Interviewer: How does the starting design, a 116-residue nanobody, sit on its target, a PqqD family protein?

Target: MNLTDRVAIPAQVMARQVGKETVILDLASGTYFGLDPVGARIWILLSEGKTVGEICRTMLDEYEVEPAPLEKDVLSLLQTLERQGLVKIEAA

Starting design: EVQLVESGGGLVQPGRSLTLSCAASGFIEYIVLMGWYRQAPGKQRELVAAIILIESGYADSVKGRFTISRDNAKNSIYLQMNSLRPEDTALYYCAAVKHHRKKDYWGQGTQVTVSS

Co-folded model of the target and the binder:
């Protein structure tokens, strides 16, 4: 996964903001996945078509955290979502 | 805890209709997703329809034939099943998800059998 990669959401994936969190349902597999407020913000950014690097930069601007731990958490979440089939990682 | 009770299953002929009901009781606050799943003998359980907040989604195999709806006053969801086919034969489960507890709740299921 490279910082220039983009993230696509498959058409059968249904997601909605509930409070500060996100509820995701894959209508093909029936898989449910919940995102806490930090994950929900990442989901919004990837839905806007940002690259992985742009997501990380935006999150660093919005949160008082160290770059390395934040970048690790963003990449870990994206890898988890890809493994669940909820996103597709696309090379630029 | 949340209890889910399904009803409305039965034996019907192909092309006919059924309405399934699921009543939720107990500590139902913060339920964010309710839906219907089904499991035929020898197959894995599959999603049929679900509601997240006010938005409904459907599996491809039932689009245009099934409609999910919610009655918040009765804490219930319904599945209107039209143009039933033999491949719709399954045990139909109601499911609910609470966001804060990350816990799934399931009913015991109601059998739908579509046969000539």

Designer: It lies across the target's strands. With each chain numbered sequentially, CDR1 meets target Val18, Val23 and Leu25, CDR2 reaches Met14 and Arg16, and CDR3 reaches Glu21 and Tyr32. The framework rests around target Leu27 and Gly30. All structures and binding effects here are model predictions, not experimental findings.

Interviewer: In the first round, are Leu53Glu and Arg101Trp favourable mutations for the binder?

Designer: Yes, they are predicted to be favourable, and both are kept. In CDR2, Glu53 lies against target Val18 as leucine does, while CDR3 position 101 has no lasting contact either way. Binder Asp104 gains a hydrogen bond to target Tyr32, so the benefit may be indirect.

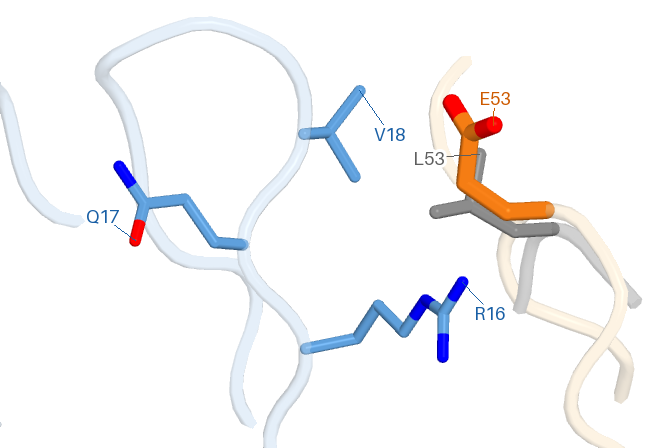
Leu53Glu, old side chain gray and new orange, with target Arg16, Gln17 and Val18 in blue. The close-ups each come from a single predicted structure, whose polar contacts are dashed; the discussion ignores those that don't recur across predictions.

Interviewer: Does a variant with Glu53Asp and His99Leu retain less affinity than the best design so far?

Designer: No, predicted affinity is about the same, so neither is kept. Binder Asp53 trades target Val18 for a salt bridge with Arg16. Binder Leu99 keeps histidine's contacts with target Glu21 and Gly34 but exchanges Leu35 for Val23. These trades may cancel.

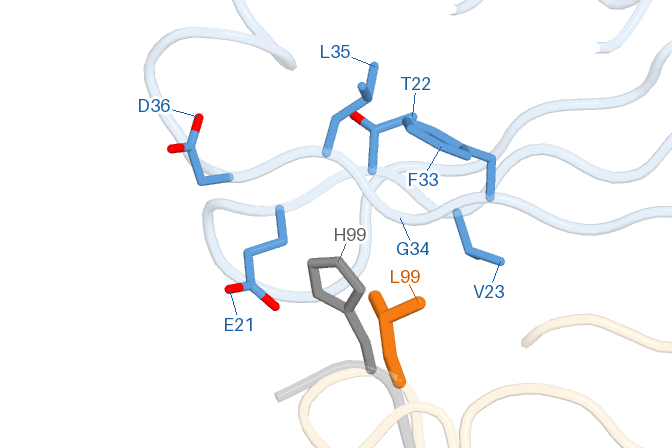
His99Leu with target Glu21, Val23, Gly34 and Leu35.

Interviewer: Would Tyr58Leu and Ala59Val make it bind any differently?

Designer: Yes, more weakly in the prediction, so both are dropped. These CDR2 positions only graze target Leu27 before and after, and the contacts don't explain the loss.

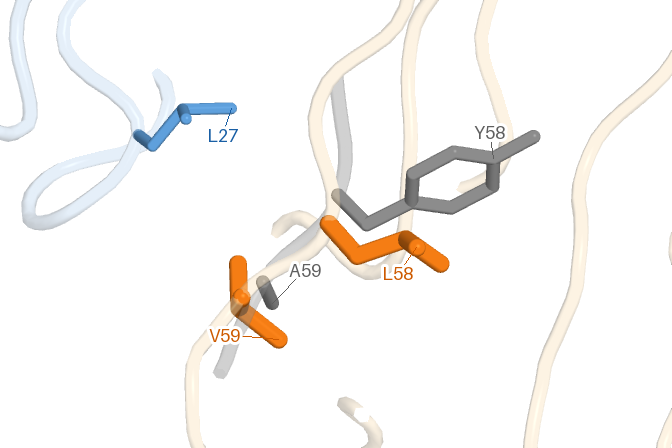
Tyr58Leu and Ala59Val with target Leu27.

Interviewer: Is it a worse binder after Ser56Thr and His99Val?

Designer: No, modelled binding is about the same, and neither stays. Binder position 56 still just brushes target Met14. Binder position 99 leaves target Glu21, Gly34 and Leu35 for Val23 and Tyr32, but the framework's Tyr37 loses its hydrogen bond to the backbone of target Gly30.

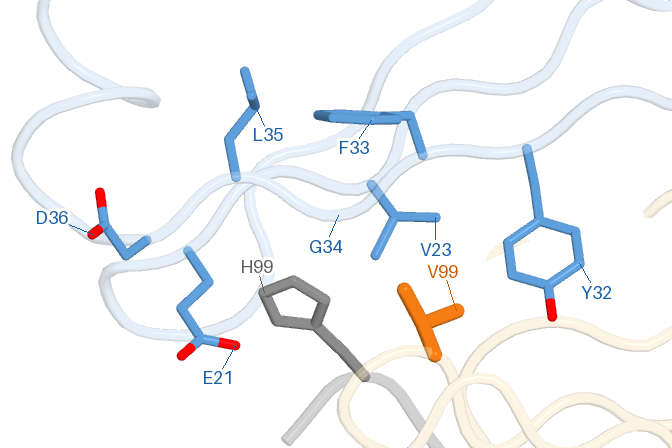
His99Val with target Glu21, Val23, Tyr32 and Gly34.

Interviewer: Is a version with His99Val and Asp104Glu better than the best design so far?

Designer: Yes, it's predicted to be the better binder, and both carry forward. Binder Val99 again settles against target Val23 and Tyr32. Binder Glu104, like aspartate, touches that tyrosine and hydrogen bonds to it. Since His99Val brings no gain alongside Ser56Thr, the longer acid may be what helps, perhaps by reaching the hydroxyl more comfortably.

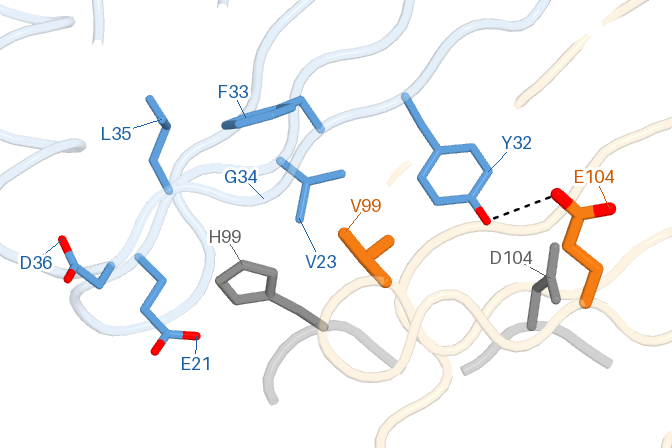
His99Val and Asp104Glu with target Val23 and Tyr32.

Interviewer: Are Leu33Val and Ile52Leu favourable for binding?

Designer: No, the prediction is strongly unfavourable, and both are discarded. Shortened to valine, binder position 33 loses target Tyr32 and scarcely reaches Val23 and Leu25. Binder Leu52 keeps target Met14, Arg16 and Val23 and adds Ala15. Both remain hydrophobic, which suggests that shape matters.

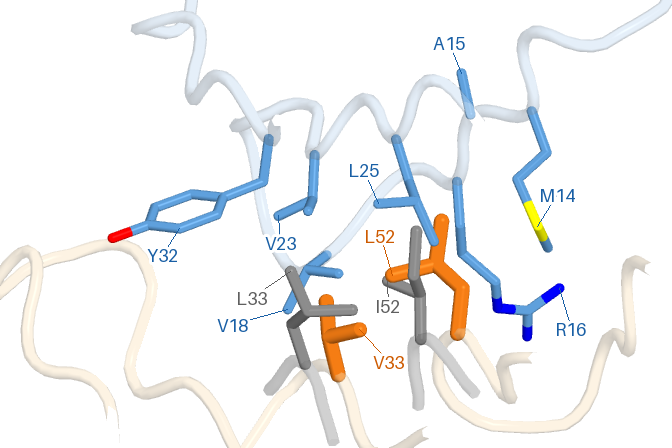
Ile52Leu and Leu33Val with target Met14, Arg16, Val23, Leu25 and Tyr32.

Interviewer: Does it retain less affinity with Leu33Tyr and Ile52Ala?

Designer: Yes, far less by prediction, so neither stays. Binder Tyr33 spreads over target Arg16, Val23, Leu25 and Tyr32 and hydrogen bonds to Val23's backbone, while binder Ala52 keeps only Arg16. The pose shifts, costing binder Val99 its packing and Glu104 its hydrogen bond with target Tyr32. Local gains may come at CDR3's expense.

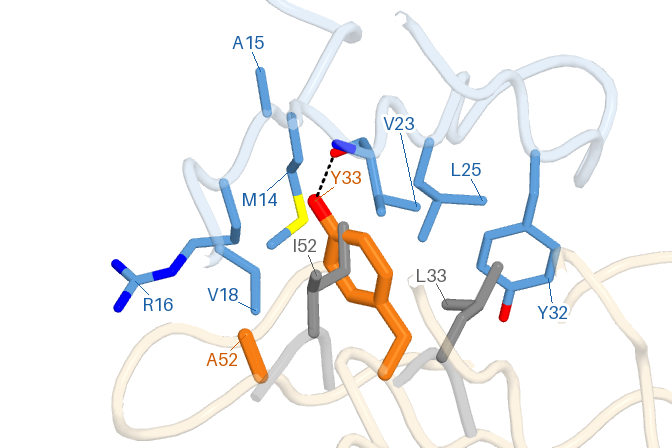
Leu33Tyr and Ile52Ala with target Arg16, Val23, Leu25 and Tyr32.

Interviewer: Would Ser56Trp and Gly57Met change how it binds?

Designer: Yes, it is expected to bind far more weakly, and both are dropped. The small originals skim target Met14, with glycine also near Leu27. The variant has no reliable pose, so crowding or lost glycine flexibility in CDR2 is only a guess.

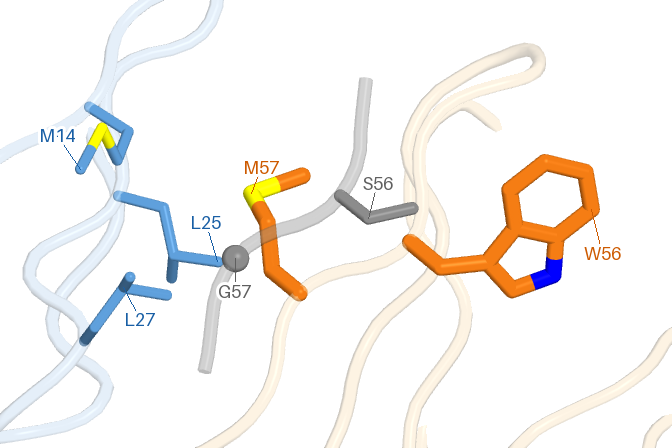
Gly57Met and Ser56Trp with target Met14, Leu25 and Leu27.

Interviewer: Is it a worse binder after Val32Ile and His100Pro?

Designer: Yes, computed binding is far worse, so neither is kept. Binder position 32 still meets target Val18, and position 100 still hardly reaches target Glu21. However, binder Leu33 and Val99 both lose target Tyr32. Proline's rigid backbone might reshape CDR3, though its effect isn't isolated.

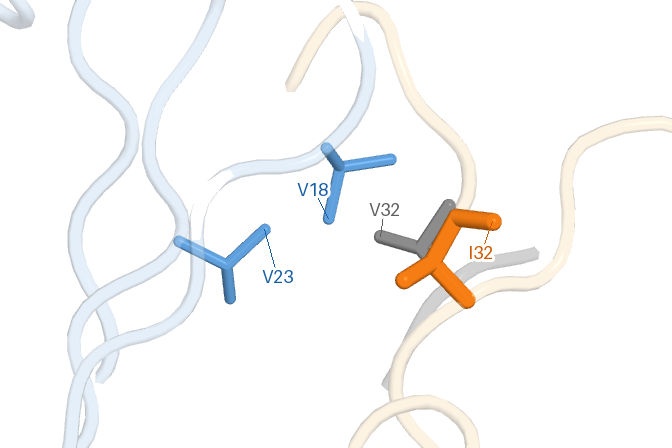
Val32Ile with target Val18 and Val23.

Interviewer: Do Val32Asn and Lys102Asp make a better binder than the best design so far?

Designer: Yes, a better one in the model, and both carry forward. Binder Asn32 keeps target Val18 and adds Val23. Binder Asp102 hydrogen bonds to target Tyr32, which lysine only grazes, and a carboxylate is a good acceptor for a tyrosine hydroxyl. Binder Leu33 also gains target Leu25, and binder Val99 gains target Phe33. Either mutation could be responsible.

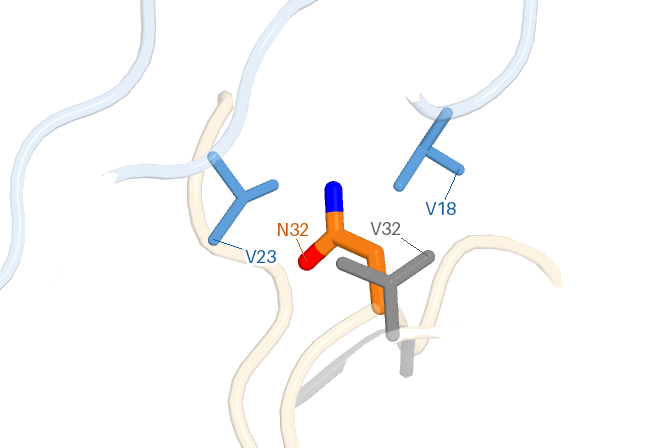
Val32Asn with target Val18 and Val23.

Interviewer: Is Glu53Asp with Val97Ile a favourable change?

Designer: Yes, it is predicted to be favourable, and both are kept. Binder position 53 gives up packing against target Arg16 and Val18, now only brushing Gln17 and Val18. Binder Ile97 stays on target Tyr32, where its extra carbon may cover the ring better, but the contacts don't settle the cause.

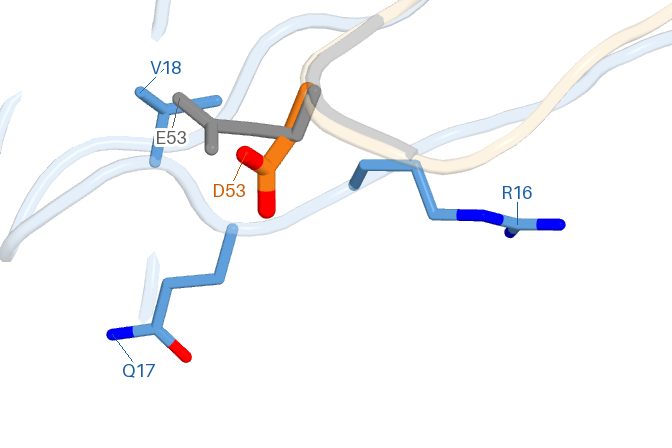
Glu53Asp with target Arg16, Gln17 and Val18.

Interviewer: Does a variant with His100Ser and Asp102Gly retain less affinity?

Designer: No, expected affinity is about the same, and neither is adopted. In the best design so far, binder His100 lies against target Glu21 and Gly34 and hydrogen bonds to the backbones of Thr22 and Leu35. Serine bonds to Glu21 instead, as does binder Asn32, perhaps offsetting the bond to target Tyr32 lost with glycine.

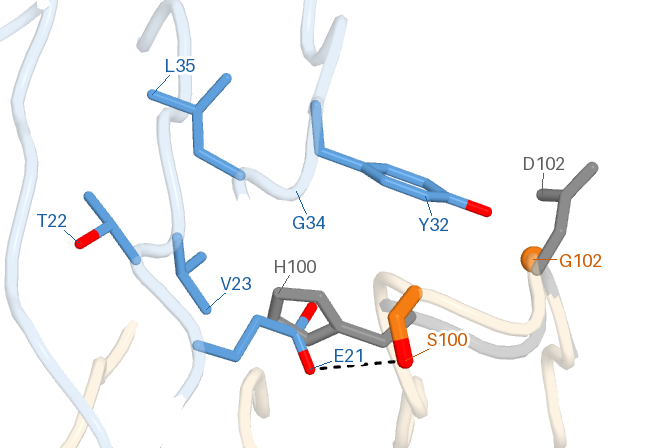
His100Ser and Asp102Gly with target Glu21, Thr22, Tyr32 and Leu35.

Interviewer: Would Glu55Ala and Val99Leu leave it binding any differently?

Designer: Yes, far more weakly by prediction, so both are dropped. Binder Ala55 still touches target Arg16 but cannot form glutamate's salt bridge. Binder Leu99 keeps target Val23 and Tyr32 but loses Phe33, and CDR1 loses contacts too. Lost charge pairing and looser packing may both contribute.

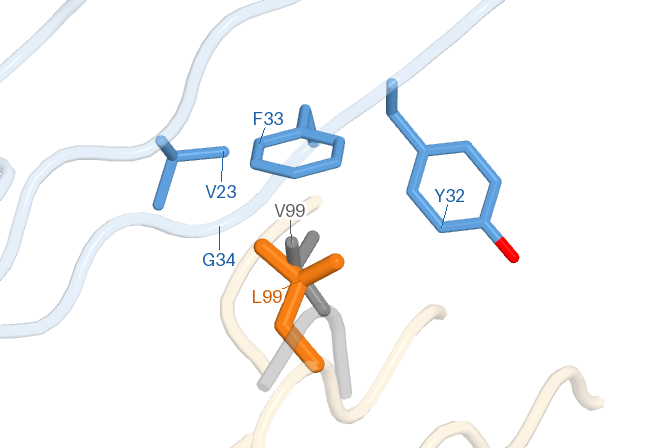
Val99Leu with target Val23, Tyr32, Phe33 and Gly34.

Interviewer: Is it a worse binder after Ile52Trp and Glu55Tyr?

Designer: Yes, modelled binding is far worse, and neither stays. Binder Trp52 gains target Val18 and Leu25 but loses Val23, while binder Tyr55 touches target Arg16 without a salt bridge. Two large rings may be too bulky to let the other loops sit closely.

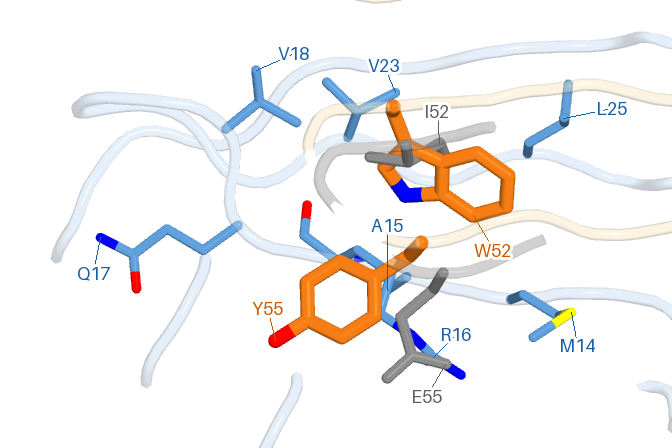
Ile52Trp and Glu55Tyr with target Met14, Arg16, Val18, Val23 and Leu25.

Interviewer: Is the version with Glu55Leu and His100Ser a better binder?

Designer: No, it's predicted to be on par, so the best design so far stands. Binder Leu55 loses the salt bridge but lies against target Met14 and Arg16. Binder Ser100 again trades histidine's bonds for target Glu21, which also gains a salt bridge from binder Lys98. The charge at position 55 therefore seems replaceable when other contacts compensate.

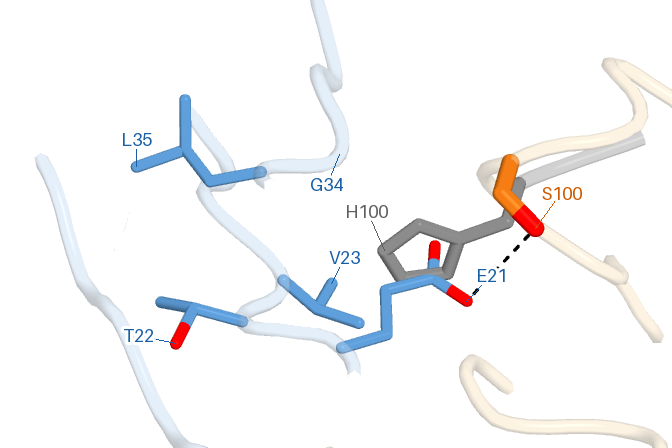
His100Ser with target Glu21, Thr22, Gly34 and Leu35.

Interviewer: Are Ala50Phe and Ser56Met favourable?

Designer: No, they are computed to be strongly unfavourable, and both are discarded. Binder Phe50 presses against target Leu25, which alanine hardly reaches, and binder position 56 remains at the fringe of target Met14. Binder His100 swaps its bond to target Leu35 for one to Glu21. Added bulk may disturb the fit, though the contacts don't clearly explain so large a loss.

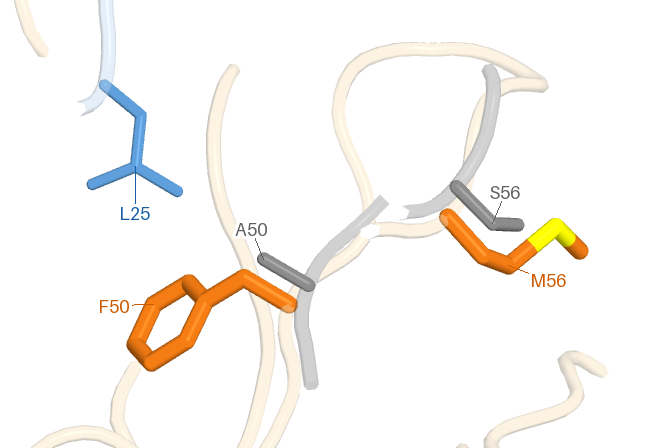
Ala50Phe and Ser56Met with target Leu25.

Interviewer: Does it retain less affinity with Ile28Val and Asp102Asn?

Designer: No, predicted affinity is about the same, and neither is kept. Binder position 28 has no lasting target contact either way. Binder Asn102 loses the hydrogen bond to target Tyr32, again suggesting that this bond is dispensable.

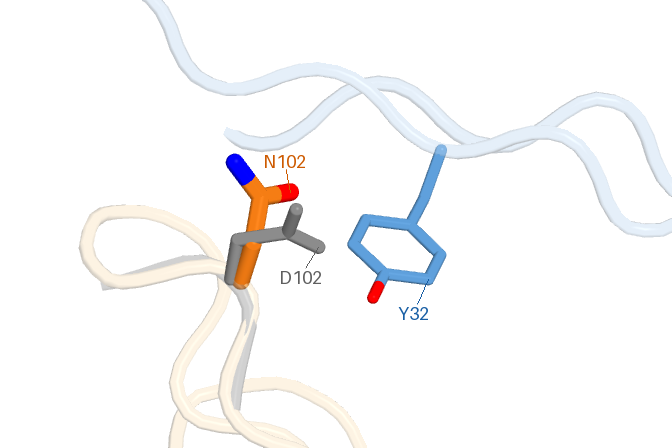
Asp102Asn with target Tyr32.

Interviewer: Which design is best overall?

Designer: The one from round eleven, predicted to bind far better than the start, with a confidently modelled interface. It carries Val32Asn, Leu53Asp, Val97Ile, His99Val, Arg101Trp, Lys102Asp and Asp104Glu.

Final design: EVQLVESGGGLVQPGRSLTLSCAASGFIEYINLMGWYRQAPGKQRELVAAIIDIESGYADSVKGRFTISRDNAKNSIYLQMNSLRPEDTALYYCAAIKVHWDKEYWGQGTQVTVSS

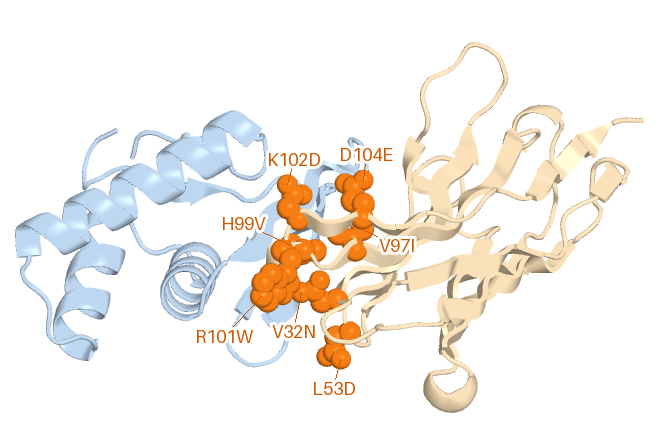
The final complex, target pale blue and binder pale orange, with side chains that differ from the start as orange spheres.

Interviewer: What does this target want from a binder?

Designer: The predictions favour surrounding target Tyr32 with aliphatic side chains at binder Leu33, Ile97 and Val99, plus a hydrogen bond from Glu104. They favour binder Ile52 against target Met14, Arg16 and Val23, with binder Asn32 also on Val23. The framework's unchanged Leu47 covers target Leu25, Leu27 and Gly30.

Polar contacts look more flexible. Binder Glu55 pairs with target Arg16, His100 bonds to the target's backbone and Asp102 to its Tyr32, yet each is replaced in some variant without predicted loss.

Because the mutations come in pairs, individual blame is uncertain. Still, the predictions argue against reshaping binder positions 33 and 52 together, loading CDR2 with bulky side chains, or accepting new contacts that loosen the hold on target Tyr32.